The target is formate dehydrogenase subunit delta from bacteria, possibly a single domain of it: MRTQREQLLVMLNQIIDNNSYDRSPEQTADATATHLQKFWARSMKQQIIAYMDEDGSELCETGRLAVQKLQSI

The starting binder is an antibody Fv, numbered sequentially along each chain: VH: QVQLVESGGGLVKPGGSLRLSCAASGFTFSKSVMSWVRQAPGKGLEWVGRILSKPMGGTTDYAAPVKGRFTFSRDDSKNTLYLQMSSLKTEDTALYYCTTFGEVFTGTPTLVEYWGQGTLVTVSS VL: DIQMTQSPSSLSASVGDRVTITCRASQSISKELNWYQQKPGKAPKFLIYAASKLTGGVPSRFRGSGSGTDFTLTISSLQPEDFATYYCQQDDSDAHTFGQGTKVEIK

Co-folded model of the target and the binder:
Amino acid sequence: MRTQREQLLVMLNQIIDNNSYDRSPEQTADATATHLQKFWARSMKQQIIAYMDEDGSELCETGRLAVQKLQSI
Amino acid sequence: QVQLVESGGGLVKPGGSLRLSCAASGFTFSKSVMSWVRQAPGKGLEWVGRILSKPMGGTTDYAAPVKGRFTFSRDDSKNTLYLQMSSLKTEDTALYYCTTFGEVFTGTPTLVEYWGQGTLVTVSS
Amino acid sequence: DIQMTQSPSSLSASVGDRVTITCRASQSISKELNWYQQKPGKAPKFLIYAASKLTGGVPSRFRGSGSGTDFTLTISSLQPEDFATYYCQQDDSDAHTFGQGTKVEIK
């Protein structure tokens, strides 16, 4: 059974994977951040940003970049 | 082919209740975010609310005018979205649409938004 | 809820005209602004998301711009099929509010 944080990380990694074809890591992060901003509830976005600010150890490099882009919106 | 079919609209008196249904097909309903949008006759669009997919937490958000009176639910085994309306007011008179972008859980981008035909709710004495 | 105010409420134009519609949010919504087109008796059509990104099949004469509180939809050369009502919608907050609409009519 997954915690909410673990579920968000699974979803984030799947979004990254689905947006990585024929793209640089920067382009993938842009597409990922756009998806999170459009489709994730505010509480989900706040949770992933807080995770990055507190620890973030389970975010891959592209995931960190996507969440940083999300935070700067 | 994605299809959304609303039903359950009708005439109801102020203070009454009504349950709308939205039957969905052509996409993975259990991974979708579903919304209701209404439009009073001759008026503009008004967002009513949304319900997240169960993997995303299954939570609901409602527009302020309907909060506390309207409740969304979903039955993923029947591919059906429900809108339970209570304490209906004349200003709730509208054509009610269900809408979706289809599956959004895995991040496969779909930029097509699907709308049903709408079901008419008339709240009148 | 975030209020969205469109201007003008209606306008009359001829085929070939440049048409500009504005949308103002009651607070900053970054670039989280959508545009919809609705013809009489039809469901709305999703045109633009993220202020400026066209959805598939939308002609390039449609252009969205803006950030923060002020947004613009421009139709560079109005075509007969473009006579419709246009709505902005913010999706920055969890309550995805619409503007009141702008009706574009044939002169």

All structures and effects described here come from computation, and none has been measured by experiment.

## Round 1: CDR-H2, CDR-H3 and CDR-L1

What does heavy-chain Met56→Leu + heavy-chain Pro109→Tyr + light-chain Ser30→Gly do to the strength of the complex? Nothing notable is predicted, so the starting design remains the current lead. Leu56 keeps methionine's contact with the target's Met11 and trades Met44 for Phe39 and Trp40. Tyr109 only grazes the target's Arg23. Gly30 loses most of serine's contact with the target's Ile73, but light-chain Lys31 now rests there. Gains and losses may roughly cancel.

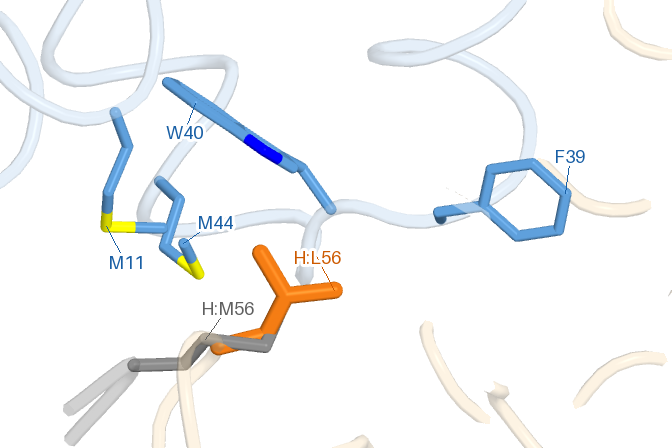
Heavy-chain Met56→Leu is shown near the target's Met11, Phe39, Trp40 and Met44, with the old side chain gray, the new one orange and target residues blue. In every panel, a dashed line is a polar contact in that particular model; the discussion ignores those that don't recur across predictions.

## Round 2: CDR-H3, CDR-L2 and CDR-L3

Could heavy-chain Phe105→Pro + light-chain Lys53→Leu + light-chain Ser93→Thr weaken the interaction with the target? Yes, the prediction is that it does, and the variant cannot be placed reliably. In the current lead, Phe105 lies against the target's Met11, while Lys53 and Ser93 only brush its Thr34 and Arg42. Proline removes an aromatic ring and constrains the backbone, making it a plausible but unproven cause.

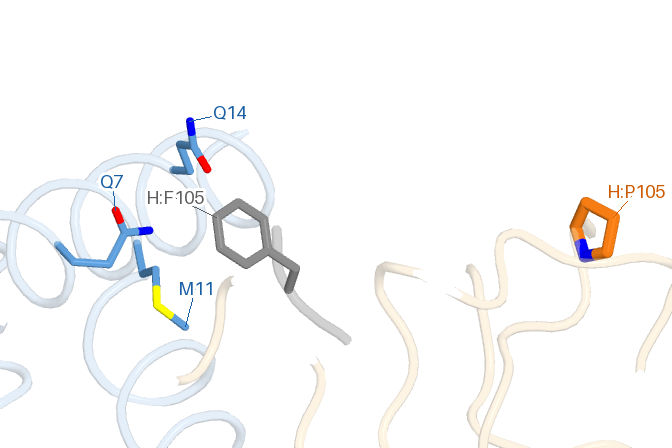
Heavy-chain Phe105→Pro is overlaid on the earlier pose, near the target's Gln7, Met11 and Gln14.

## Round 3: Heavy-chain position 55

In which direction does heavy-chain Pro55→Arg push binding? Downward, by prediction. This CDR-H2 proline sits at the edge of the target's Gln7 and Met11, and with arginine no dependable binding geometry emerges. So light a contact hardly explains the loss. Proline may help shape the loop, or a long, charged side chain may fit poorly here.

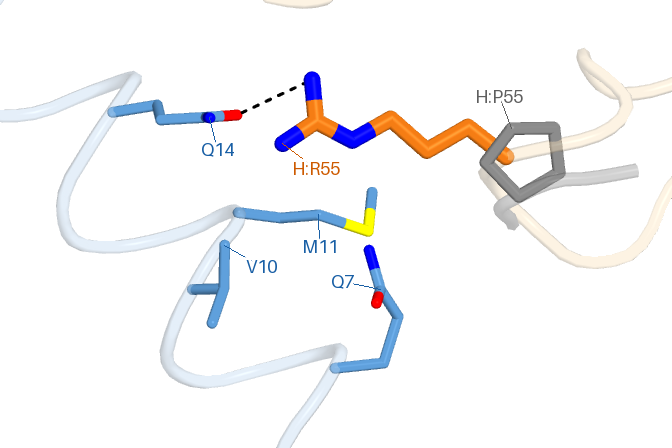
Heavy-chain Pro55→Arg is shown beside the target's Gln7, Val10, Met11 and Gln14.

## Round 4: CDR-H3 and CDR-L3

Does heavy-chain Thr106→His + light-chain Asp92→Tyr bring about stronger binding than that of the current lead? Yes, stronger binding is predicted, and this variant takes the lead. Tyr92 gives up aspartate's hydrogen bond to the target's Gln37, but lies against Arg42 and hydrogen-bonds to it through the backbone. His106 loses the backbone bond that threonine made to the target's Asn18.

Nearby, light-chain Glu32 gains salt bridges to the target's Arg42 and Lys45, and light-chain Ser30 bonds to the backbone of its Ile73. An aromatic ring suits arginine's flat, charged end, and the light chain's new contacts may drive the gain, though neither mutation is tested alone.

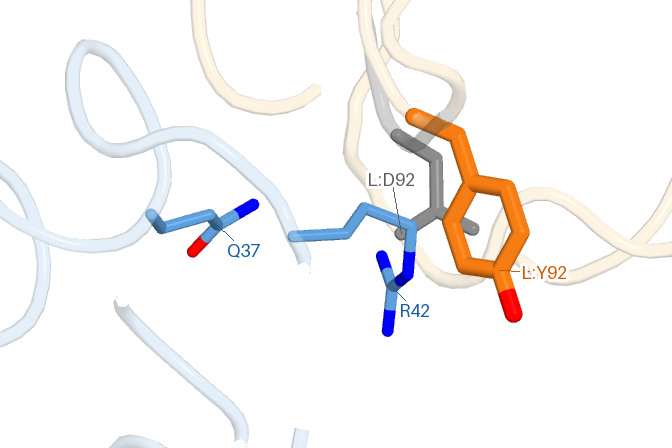
Light-chain Asp92→Tyr is shown with the target's Gln37 and Arg42.

## Round 5: CDR-H2, CDR-H3 and CDR-L3

Does heavy-chain Pro55→Phe + heavy-chain Leu111→Val + light-chain Tyr92→Phe help, hurt or make no difference? It is predicted to hurt, and is not kept. Phe55 settles against the target's Gln7, Val111 still meets its Phe39, and Phe92 preserves tyrosine's contacts with its Arg42. Elsewhere, however, the light-chain Glu32 bridge to Arg42 and the light-chain Ser30 bond to Ile73 disappear. Those losses could explain the decline, but cannot be traced to one mutation.

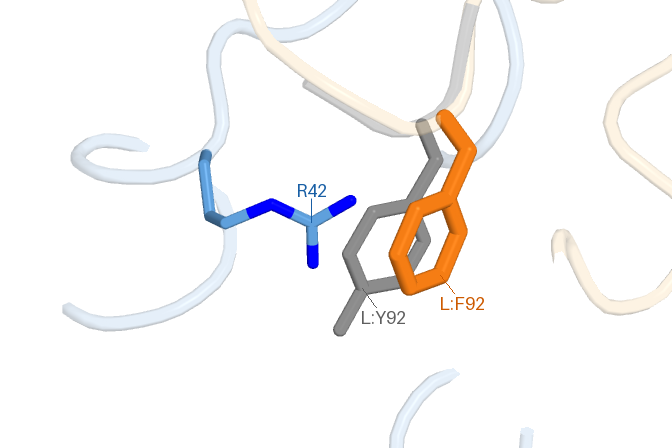
Light-chain Tyr92→Phe is shown next to the target's Arg42.

## Round 6: Heavy-chain positions 104 to 106

Suppose heavy-chain Val104→Tyr + Phe105→Leu + His106→Ser were present. Would this antibody become a poorer binder? No, it is expected to be about as good as before, and the current lead stays. Tyr104 keeps the target's His35 and exchanges Phe39 for Ile15. Leu105 nestles against the target's Ile15 and Asn18, replacing a backbone bond to Asn18. Ser106 makes no lasting contact, but histidine made little. This stretch of CDR-H3 seems able to meet the target in more than one way.

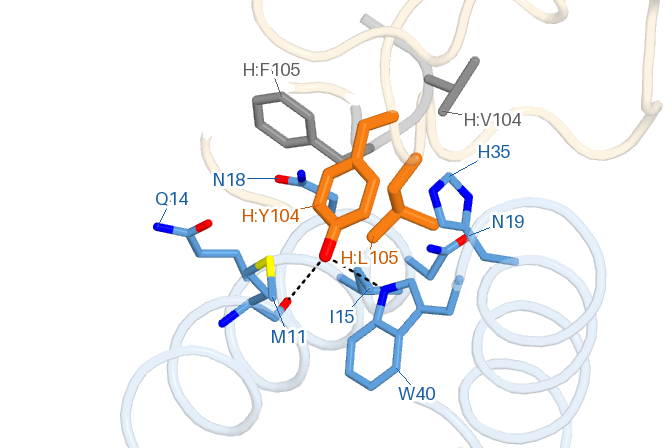
Heavy-chain Phe105→Leu and Val104→Tyr are shown among the target's Met11, Gln14, Ile15, Asn18, Asn19, His35 and Trp40.

## Round 7: Light-chain framework and CDR-L3

What does light-chain Tyr49→Phe + Tyr92→Gly + Asp94→Ile do to the strength of the complex? It weakens it sharply in the prediction, leaving no trustworthy pose. In the current lead, framework Tyr49 touches the target's Thr34, and both Tyr92 and Asp94 lie against and hydrogen-bond to its Arg42. Glycine removes the ring, and isoleucine's side chain cannot hydrogen-bond, so the hold on Arg42 probably suffers from both sides.

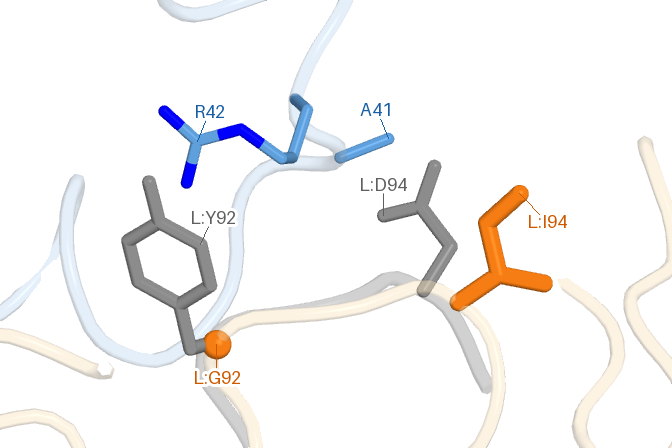
Light-chain Asp94→Ile and Tyr92→Gly are overlaid on the earlier pose, beside the target's Ala41 and Arg42.

## Round 8: CDR-H3 and CDR-L1

Could heavy-chain Phe101→Lys + light-chain Ser30→Ala weaken the interaction? Yes, a severe weakening is predicted, with the variant's placement uncertain. Phe101 in the current lead presses on the target's helical Lys38 and Phe39. Lysine would replace that ring with a positive charge beside another positive charge. Alanine also lacks the hydroxyl with which Ser30 bonds to the backbone of the target's Ile73. Either change could contribute.

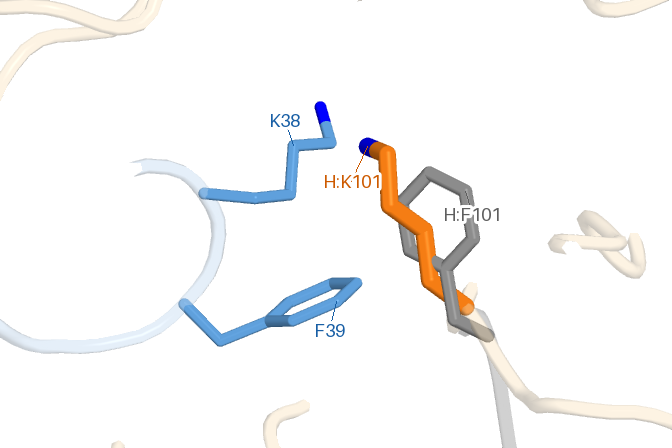
Heavy-chain Phe101→Lys is overlaid on the earlier pose, next to the target's Lys38 and Phe39.

## Round 9: Heavy-chain position 101

Which way does heavy-chain Phe101→Tyr push binding? Downward, according to the model, so the current lead stands. Tyrosine keeps the ring's contacts with the target's Lys38 and Phe39 and even adds a hydrogen bond to Lys38. The contacts do not explain the decline, a reminder that an extra hydrogen bond need not be a net gain.

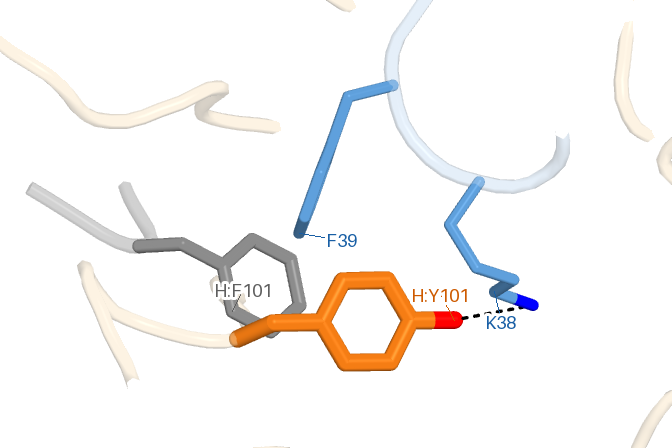
Heavy-chain Phe101→Tyr is shown with the target's Lys38 and Phe39.

## Round 10: Heavy-chain position 101 again

Does heavy-chain Phe101→Met bring about stronger binding than that of the current lead? No, modelled binding weakens. Methionine still reaches the target's Lys38 and Phe39, though light-chain Asp94 no longer rests against its Arg42. A flexible side chain may fill this spot less well than a flat ring, although round 9 shows that a ring alone is not enough.

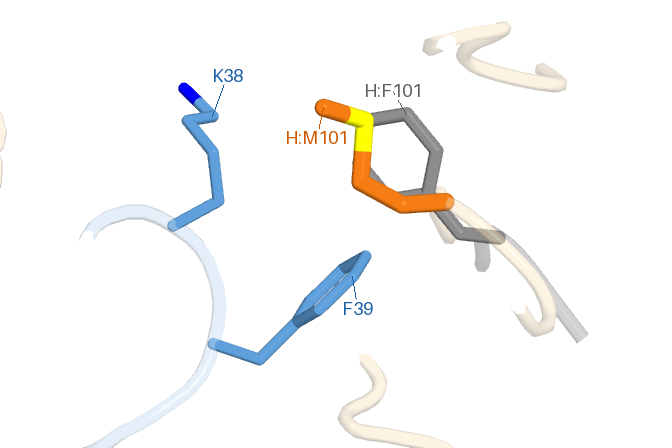
Heavy-chain Phe101→Met is shown against the target's Lys38 and Phe39.

## Round 11: CDR-H1 and CDR-H3

Is heavy-chain Ser32→Ala + Phe101→Tyr + Pro109→Phe helpful, harmful or neutral? Helpful, the prediction says, and all three pass into the current lead. The antibody shifts on the target. Where Pro109 only skimmed the target's Arg23, Phe109 lies on the helix at Ala31 and Thr34, whose small side chains plausibly leave room for a ring. Ala32 comes just within reach of the target's Phe39, and Tyr101 stays on Lys38 and Phe39.

Heavy-chain Glu103 gains a hydrogen bond to the target's His35, while heavy-chain Val104 leaves Phe39 and light-chain Asp94 loosens from Ala41 and Arg42. Since Tyr101 alone was unfavorable, the benefit presumably needs one or both of its companions.

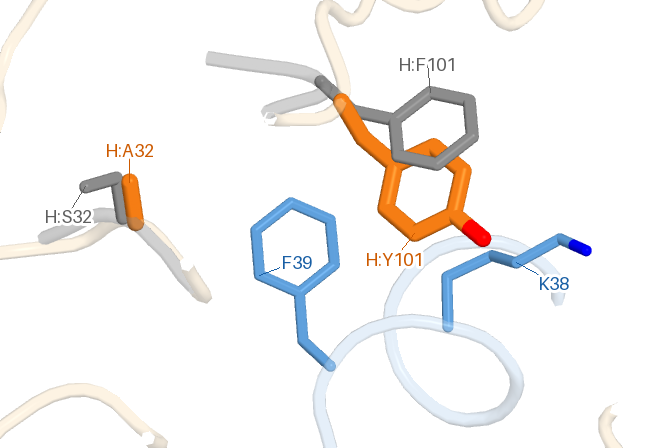
Heavy-chain Phe101→Tyr and Ser32→Ala are shown near the target's Lys38 and Phe39, with the old binder overlaid on the new pose.

## Round 12: CDR-L2 and CDR-L3

Suppose light-chain Ala50→Trp + Asp94→Met were present. Would the antibody become a poorer binder? Yes, a much poorer one is expected, and no convincing complex is found. Ala50 sits just beside the target's Ile73, where tryptophan may be too large. Methionine cannot reproduce the hydrogen bond from Asp94 to the backbone of the target's Arg42. The two effects cannot be separated.

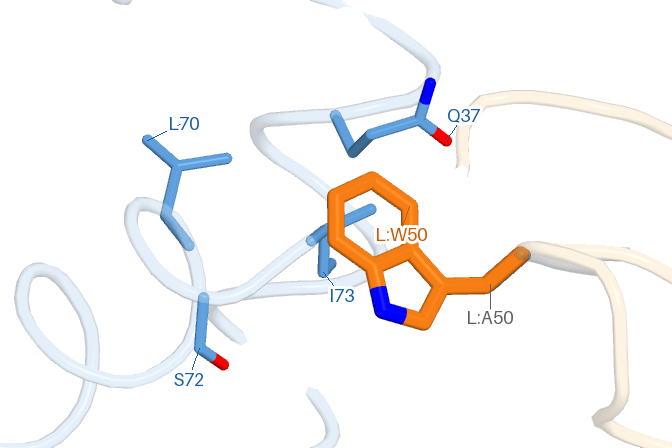
Light-chain Ala50→Trp is overlaid on the earlier pose, near the target's Gln37, Leu70, Ser72 and Ile73.

## Round 13: CDR-H2 and CDR-L1

What does heavy-chain Leu52→Gly + light-chain Glu32→Ile do to the strength of the complex? It is computed to weaken it greatly, and the pose becomes unreliable. Glu32 in the current lead hydrogen-bonds to the target's Gln37, touches its Ile73 and forms a salt bridge with its Lys45. Isoleucine can supply neither polar interaction. Leu52 only borders the target's Phe39, Ala41 and Met44, so losing the glutamate looks the likelier cause, though glycine could also unsettle CDR-H2.

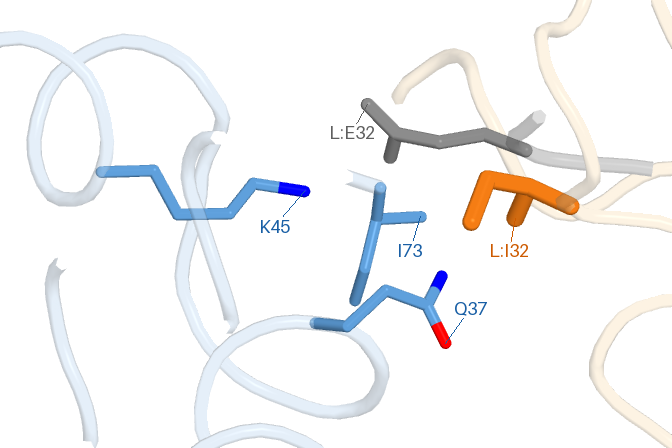
Light-chain Glu32→Ile is shown with the target's Gln37, Lys45 and Ile73.

## Round 14: CDR-H1, CDR-H2 and CDR-L3

Could heavy-chain Ala32→Ile + heavy-chain Leu52→Phe + light-chain Asp94→Glu weaken the interaction? Yes, the predicted loss is large, and the model finds no credible pose. Ala32 and Leu52 both sit at the margin of the target's Phe39, so enlarging them together may crowd it. Glu94 keeps aspartate's charge, but may be too long to preserve the bond to the backbone of the target's Arg42.

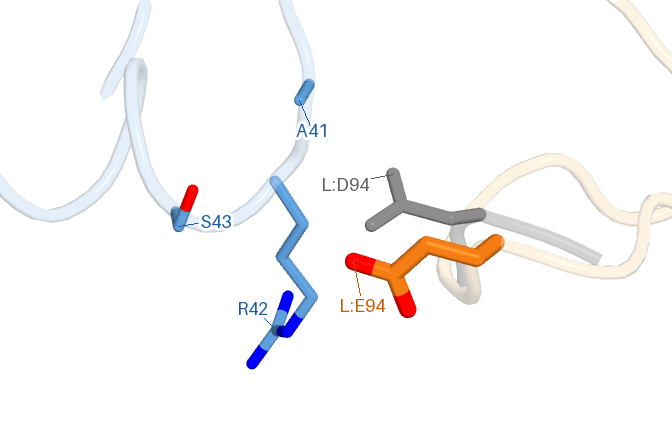
Light-chain Asp94→Glu is overlaid on the earlier pose, beside the target's Ala41, Arg42 and Ser43.

## Round 15: Heavy-chain position 56

In which direction does heavy-chain Met56→Ala push binding? Strongly upward in the prediction, and the variant becomes the current lead. Methionine lay against the target's Met11, Trp40 and Met44, whereas alanine only lightly meets Met11, Phe39 and Met44. Heavy-chain Leu52 now settles on the target's Ala41, and heavy-chain Phe105 leaves its Asn19 and Ala31.

The contacts alone do not account for so large a gain. Removing bulk may let CDR-H2 seat more comfortably, which would fit the lack of improvement in round 1, where the still bulky leucine came with other mutations.

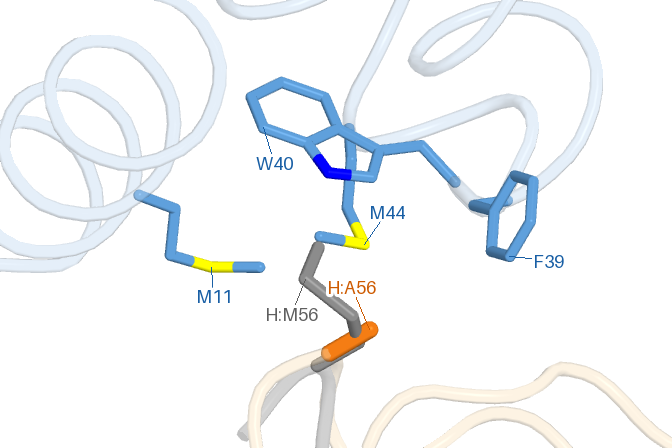
Heavy-chain Met56→Ala is shown near the target's Met11, Phe39, Trp40 and Met44.

## Round 16: Light-chain position 31

Does light-chain Lys31→Asn bring about stronger binding than that of the current lead? No, binding is predicted to weaken, and lysine stays. Lys31 in CDR-L1 lies along the target's Ile73, while the shorter asparagine merely grazes Gln37. Light-chain Glu32 and Asp91 both lose their hydrogen bonds to Gln37, and Glu32 also leaves Ile73. Lysine's long hydrocarbon stem may help keep these neighbors in position.

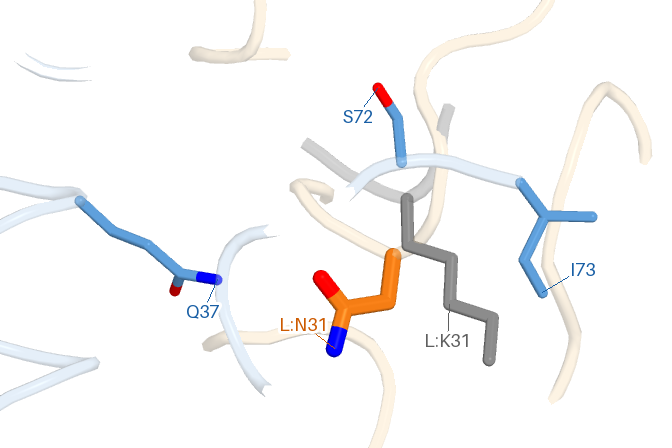
Light-chain Lys31→Asn is shown with the target's Gln37, Ser72 and Ile73.

## The final design

Which design comes out best? The one from round 15, predicted to bind far better than the start, with a confidently modelled interface. It carries heavy-chain Ser32→Ala + Met56→Ala + Phe101→Tyr + Thr106→His + Pro109→Phe, along with light-chain Asp92→Tyr.

Its sequences are: VH: QVQLVESGGGLVKPGGSLRLSCAASGFTFSKAVMSWVRQAPGKGLEWVGRILSKPAGGTTDYAAPVKGRFTFSRDDSKNTLYLQMSSLKTEDTALYYCTTYGEVFHGTFTLVEYWGQGTLVTVSS VL: DIQMTQSPSSLSASVGDRVTITCRASQSISKELNWYQQKPGKAPKFLIYAASKLTGGVPSRFRGSGSGTDFTLTISSLQPEDFATYYCQQDYSDAHTFGQGTKVEIK

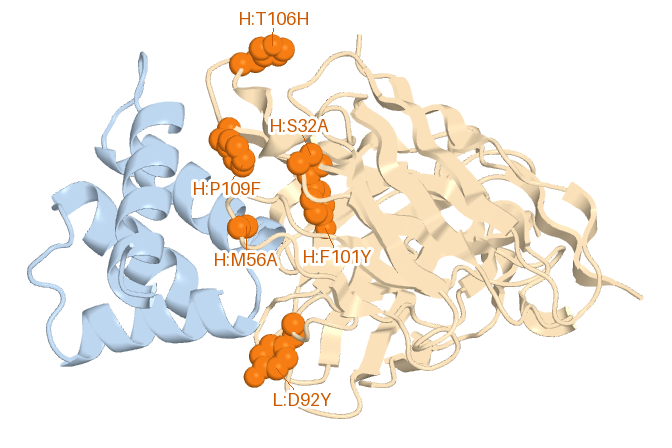
The whole final complex is shown with the target pale blue, the binder pale orange and side chains that differ from the start as orange spheres.

What does this target want from a binder? The predictions favor aromatic and hydrophobic side chains along its helix from Ala31 to Phe39. Heavy-chain Phe109 covers Ala31 and Thr34, heavy-chain Leu111 and light-chain Tyr49 span Thr34 and Lys38, and heavy-chain Val33 and Tyr101 meet Phe39. Tyrosine at 101 is favored only alongside the other round 11 mutations. Heavy-chain Glu103 adds a hydrogen bond to the target's His35.

They also favor acidic light-chain residues facing the target's positive charges: Asp91 for Lys38, and Glu32 for Arg42 and Lys45, with both bonding to Gln37. Light-chain Tyr92 and Asp94 complete the hold on the target's Arg42, while light-chain Ser30 and Lys31 hold its Ile73. Heavy-chain position 56 does best with a small side chain.

What is best avoided? Single mutations argue against arginine at heavy-chain 55, methionine at heavy-chain 101 and asparagine at light-chain 31. Combined mutations, less conclusively, argue against replacing light-chain Glu32 or Asp94, stripping the ring from light-chain 92, putting a positive charge at heavy-chain 101, or adding bulk at light-chain 50 or heavy-chain 32 and 52.